The binder covered a surface of strands and loops on a CS domain-containing protein from Dothideomycetidae, where exposed aromatic rings lay among acidic and basic side chains.

Target: MEQPTNTTDVKGLKQIVPEVTWAQRSSTTEPEKNHIYMTIVVPDVDKKNLKLDLQPQSLEFTGYSESKKATYHVKMDLFAEIDPAESKINHSTRWIELVMQKKDLNEEYWPRLLKDKQKVHYLKTNFDKWVDEDEQDAVPEDDDYMSRMGGMGAPFRV

Starting design, a 63-residue minibinder: NPDGMTLEEIVAQFEIDDALWSDEPPELLDEYHYLLRKAKDPKAKALYQSNIARIKEAIRARQ

Modelled complex:
């Protein structure tokens, strides 16, 4: 009798939920300033070994890390809609950085990143980008950071 | 009761105290900004404003 095979224990097949950090901004007049900063912390994931599915109200990331010999995976249902076509991405050896443009122009922050009000342990504040809603007008835009971002283009598989 | 706290005030106090020790205060701050904007009752507004001030102080003390 064959024993059941546990594929989750096979070398190189384990899954890890990446740490995700985020911060936000809001604007009623400038869509490119009405956005969410997000960083998905994944070491050594080659572009050919990742899939990022950015939809109007969800994000799903899957990527294989050569150094960790593991697949990183996370799916997030968002509080409200973003515009995937206007969102930007920068990929590096240590993380995937996103600037997701919020769909609706609004001076109000989202009350949370996720649609469901529940605490998830992988999600943290990006304190380097964090600004209180009441204080955001005093903080200049980080042009160097934005210059490193690339466009997502029309919706399509990545 | 000598402090006069409603159930809502007690729950809010617990959430803030929990955030000071285990949760992220910035996300809680965003939630209270949202609640303040939606509030119609002056007592609720005053409570949310007080909670916002407490959360901001906790953030300054930790950073």
């Amino acid at each position: 009798m064959e024993q059941p095979t546990n594929t989750t224990d096979v070398k190189g097949l384990k899954q890890i939920v990446p740490e995700v950090t985020w911060a936000q901004r809001s604007s009623t007049t400038e869509p490119e300033k009405n956005h969410i900063y997000m960083t998905i912390v994944v070491p050594d994931v080659d572009k050919k070994n990742l899939k990022l599915d950015l939809q109007p109200q969800s994000l799903e990331f899957t990527g294989y890390s050569e150094s960790k010999k593991a697949t990183y995976h996370v799916k997030m249902d968002l509080f409200a809609e973003i515009d995937p076509a206007e969102s930007k991405i920068n990929h590096s050896t240590r993380w995937i950085e996103l600037v997701m443009q919020k769909k609706d122009l609004n001076e109000e922050y989202w009350p949370r990143l996720l649609k469901d009000k529940q605490k998830v342990h992988y999600l943290k504040t990006n304190f380097d980008k964090w600004v209180d809603e009441d204080e955001q007008d005093a903080v200049p835009e980080d042009d160097d950071y934005m210059s490193r971002m690339g466009g997502m283009g029309a919706p399509f598989r990545v | 009761n000598p402090d006069g706290m409603t159930l809502e005030e007690i729950v809010a106090q617990f959430e803030i105290d929990d955030a000071l020790w285990s949760d992220e205060p910035p996300e809680l701050l965003d939630e209270y900004h949202y609640l303040l904007r939606k509030a119609k009752d002056p007592k609720a507004k005053a409570l949310y404003q007080s909670n916002i001030a407490r959360i901001k102080e906790a953030i300054r003390a930790r950073q």

All structures and outcomes were computed rather than measured, with each change judged by how a structure prediction rated the interface. The binder lay against the target mainly through its second helix and the preceding loop. Each mutant was built on the best design so far, called the template.

Glutamate in place of Lys38, in the second helix, was predicted to weaken binding. Neither side chain held a steady contact, although binder Glu27 lost touch with target Arg112. The new negative charge may have been unwelcome near target Glu108.

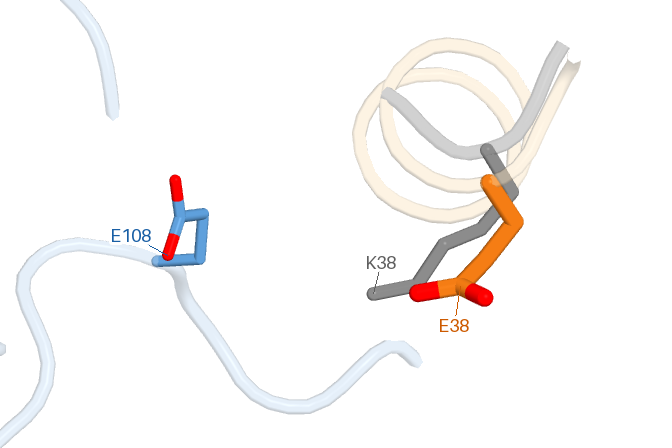
Glutamate in place of Lys38 near target Glu108, with the old side chain gray, the new one orange and the target blue. Throughout, dashed lines are the polar contacts of just the one model drawn; only those that persist from model to model count as bonds in the text.

Isoleucine in place of Leu29, valine in place of Arg37 and leucine in place of the terminal Gln63 together came out far behind in the prediction. No reliable pose emerged. Leu29 had rested against target Trp130 and Asp132, Gln63 against Phe127, and Arg37 had formed salt bridges with Glu108 and Glu133. Valine could not supply those bridges, but the blame could not be apportioned.

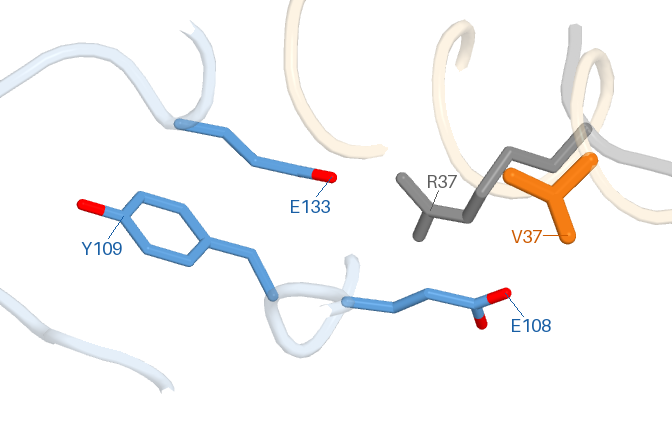
Valine in place of Arg37, overlaid on the template's pose, with target Glu108, Tyr109 and Glu133.

Glutamate in place of Gln63 alone was predicted to be neutral, and the template stayed. The contact with target Phe127 disappeared, suggesting that it had contributed little.

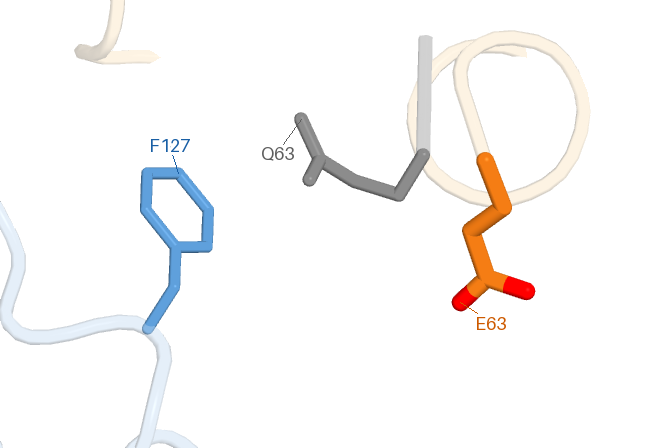
Glutamate in place of Gln63, with target Phe127.

With phenylalanine in place of Asp30, in the second helix, predicted binding was weaker. The ring kept contact with target Pro111 and reached Tyr109, but could not reproduce the aspartate's hydrogen bond to Gln24. Binder Glu31 also lost its salt bridge to target Lys117. The added bulk and new contacts elsewhere apparently did not repay these polar losses.

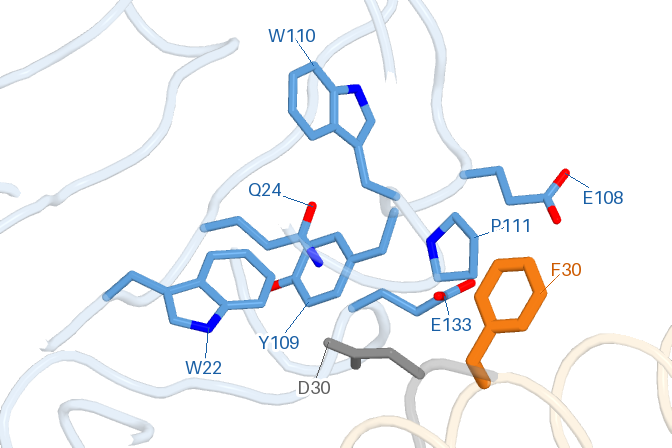
Phenylalanine in place of Asp30, with target residues including Gln24, Tyr109 and Pro111.

Methionine in place of Tyr34 was predicted to be strongly deleterious. The tyrosine, on the same helix, had lain against target Pro111, and the mutant could not be placed with confidence. Aromatic rings stack well on proline, and a flexible chain was probably a poor replacement for that flat face.

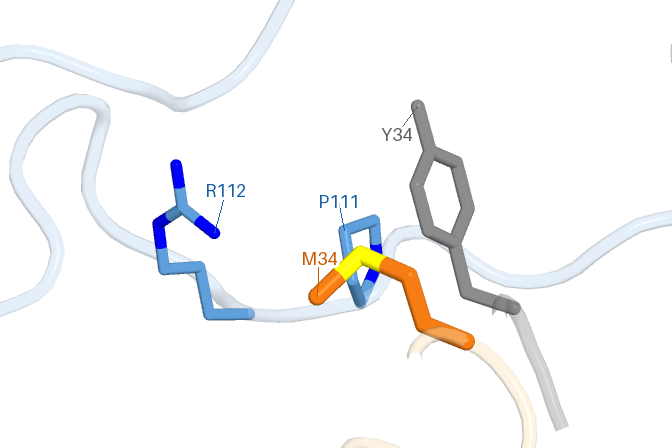
Methionine in place of Tyr34, overlaid on the template's pose, with target Pro111 and Arg112.

Histidine in place of Arg37 came out ahead in the prediction and entered the template. It still touched target Glu108 and made a hydrogen bond to Glu133, but gave up arginine's salt bridges and its hydrogen bond to the Tyr109 backbone. The contacts did not explain the gain.

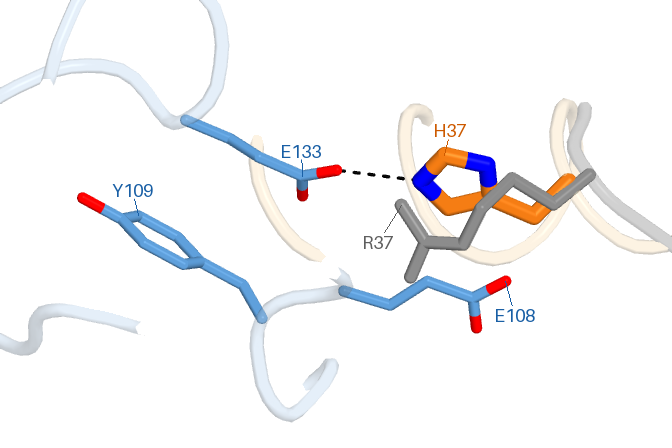
Histidine in place of Arg37, with target Glu108, Tyr109 and Glu133.

Aspartate in place of Glu27, early in the second helix, was predicted to weaken binding sharply. The glutamate had only grazed target Pro111, yet the mutant had no dependable pose. Aspartate holds its charge closer to the backbone and favors helices less, either of which might have mattered.

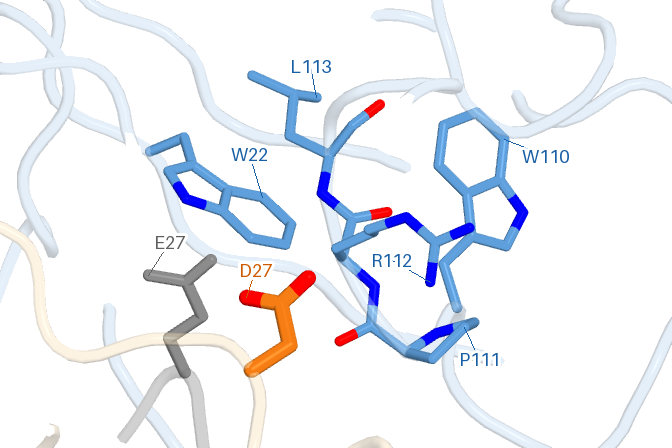
Aspartate in place of Glu27, overlaid on the template's pose, with target residues including Trp22, Pro111 and Arg112.

Alanine in place of Glu15, in the first helix, was far inferior by the score and left the pose uncertain. Glu15 had made no lasting target contact, so direct interactions offered no explanation. Longer-range attraction to target Lys117 was one possibility.

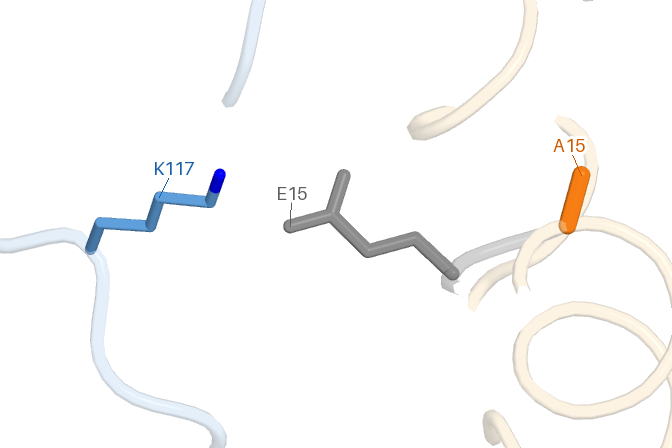
Alanine in place of Glu15, overlaid on the template's pose, with target Lys117.

Predicted binding was much weaker with alanine in place of the loop residue Glu24, and no convincing complex formed. In this template the glutamate only brushed target Lys119 and Leu123, though in the starting design it had hydrogen-bonded to Thr125. Alanine may have removed a useful charge or hydrogen-bond acceptor.

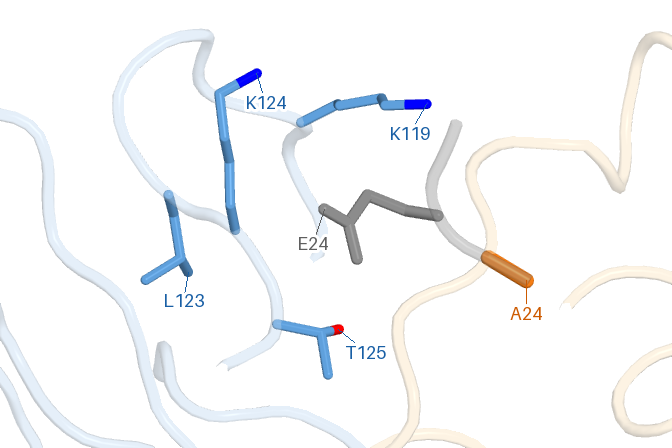
Alanine in place of Glu24, overlaid on the template's pose, with target Lys119, Leu123, Lys124 and Thr125.

Arginine in place of Glu31, in the second helix, fell far behind in the prediction, without a trustworthy pose. Glu31 had sat against target Pro111, close to Arg112 and Lys117, so a positive side chain plausibly met repulsion.

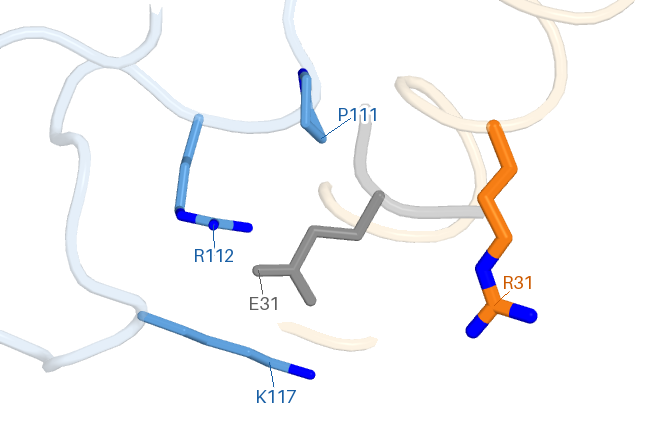
Arginine in place of Glu31, overlaid on the template's pose, with target Pro111, Arg112 and Lys117.

Lysine in place of Glu31 was also predicted to be strongly deleterious. Its placement was likewise unresolved. The shared result pointed to the reversed charge more than to arginine's shape.

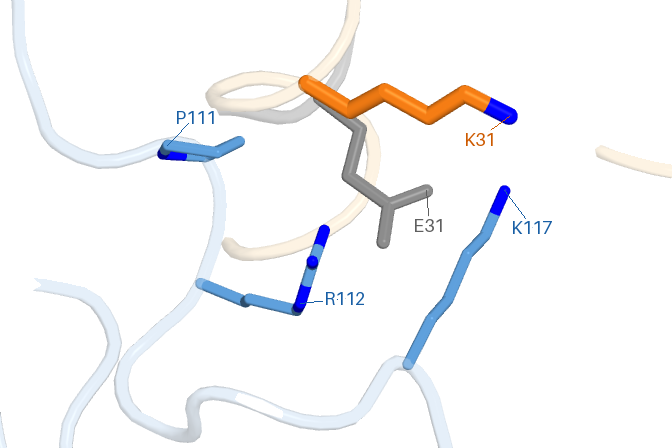
Lysine in place of Glu31, overlaid on the template's pose, with target Pro111, Arg112 and Lys117.

Methionine in place of Glu27 was predicted to strengthen binding and was carried forward alongside His37. Where glutamate had skimmed target Pro111, methionine settled against Trp22 and Leu123. A long, uncharged chain seemed to suit this hydrophobic patch, consistent with the poor showing of the short, charged aspartate.

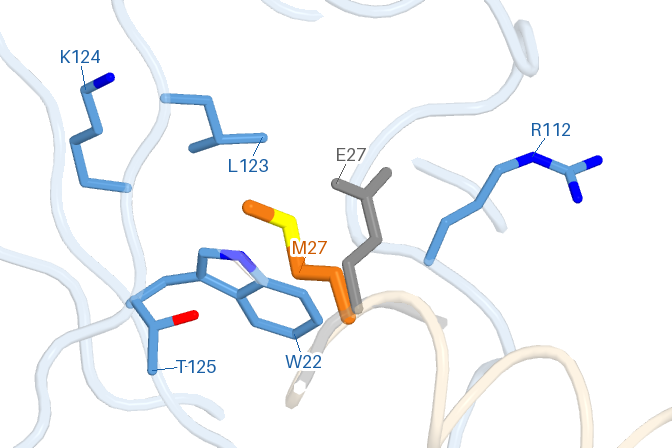
Methionine in place of Glu27, with target residues including Trp22 and Leu123.

A mutant combining tyrosine in place of Glu24, glutamate in place of Met27 and lysine in place of His37 was far inferior by the score. Its new contacts looked reasonable: Tyr24 reached target Lys119 and the Val120 backbone, Glu27 hydrogen-bonded to Trp22, and Lys37 paired with Glu133. However, position 27 no longer touched target Leu123, and binder Glu31 lost a salt bridge to target Arg112. Undoing the methionine probably contributed, though the substitutions were not separated here.

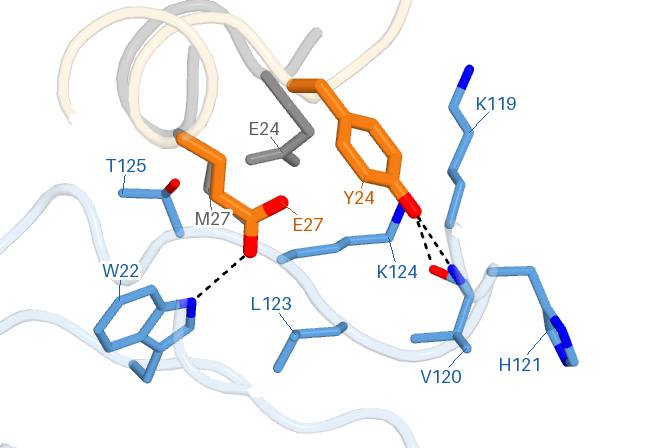
Glutamate in place of Met27 and tyrosine in place of Glu24, with target residues including Trp22, Lys119, Val120 and Leu123.

Tyrosine in place of Leu35, in the second helix, left predicted binding about the same and was not kept. Leucine had made no steady contact, whereas tyrosine hydrogen-bonded to target Lys117. Loss of the salt bridge between binder Glu31 and target Arg112 may have offset that addition.

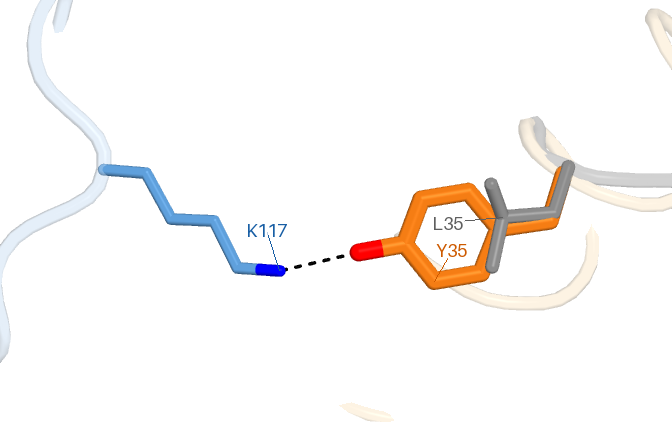
Tyrosine in place of Leu35, with target Lys117.

Aspartate in place of the loop residue Ser22 was predicted to be neutral, leaving the template unchanged. It formed a salt bridge with target Lys119, which serine had not engaged. Exposed ion pairs often yield little because water competes for both partners.

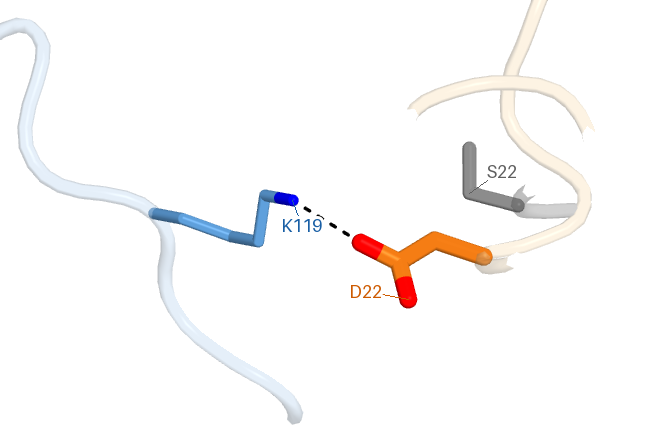
Aspartate in place of Ser22, with target Lys119.

Lysine in place of Asp18, aspartate in place of Ser22 and arginine in place of His37 were jointly predicted to be beneficial, and all entered the template. Arg37 recovered its salt bridges to target Glu108 and Glu133 and its hydrogen bond to the Tyr109 backbone. Positions 18, in the first helix, and 22 had no steady contact before or after, but binder Leu20 and Trp21 now met target Lys119. Binder Tyr34 lost contact with target Phe79, and binder Lys38 with target Glu108. No single substitution could be credited, especially as histidine had earlier outranked arginine.

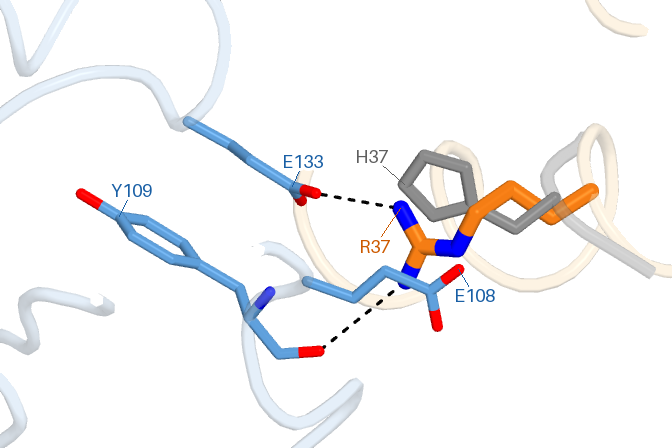
Arginine in place of His37, with target Glu108, Tyr109 and Glu133.

Methionine in place of Gln63 came out level in the prediction and was not adopted. Both side chains made only glancing contact with target Trp130, again suggesting that the terminus mattered little.

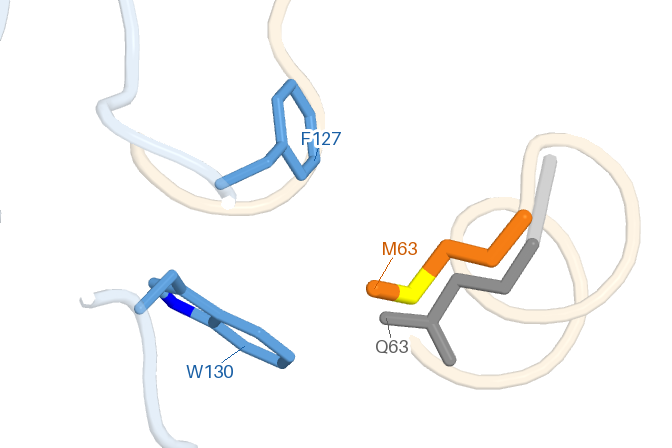
Methionine in place of Gln63, with target Phe127 and Trp130.

The best design carried Lys18, Asp22 and Met27, with Arg37 restored. It came out far ahead of the start in the prediction, with a confidently modelled interface.

Final design: NPDGMTLEEIVAQFEIDKALWDDEPPMLLDEYHYLLRKAKDPKAKALYQSNIARIKEAIRARQ

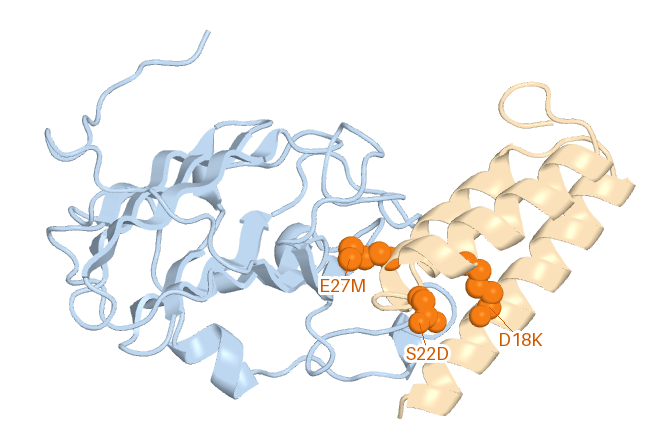
The final complex, with the target pale blue, the binder pale orange and side chains that differ from the start as orange spheres.

Overall, the predictions favored nonpolar contacts framed by matched charges. They preferred a long hydrophobic side chain at binder position 27 against target Trp22 and Leu123, an aromatic ring at 34 on Pro111, and a small hydrogen-bond acceptor at 30 for Gln24. Glutamate suited position 31 beside target Arg112 and position 24 beside Thr125, while arginine or histidine at 37 served Glu108 and Glu133. Binder Pro26, Leu29 and Ile59 covered target Trp130, and binder His33 and Lys56 engaged target Asp132, though none was tested alone.

The predictions disfavored positive charge at binder position 31, aspartate at 27, phenylalanine at 30, methionine at 34, glutamate at 38, and alanine at 15 or 24. Changes at 63 and extra polar contacts from 22 or 35 brought no predicted gain on their own.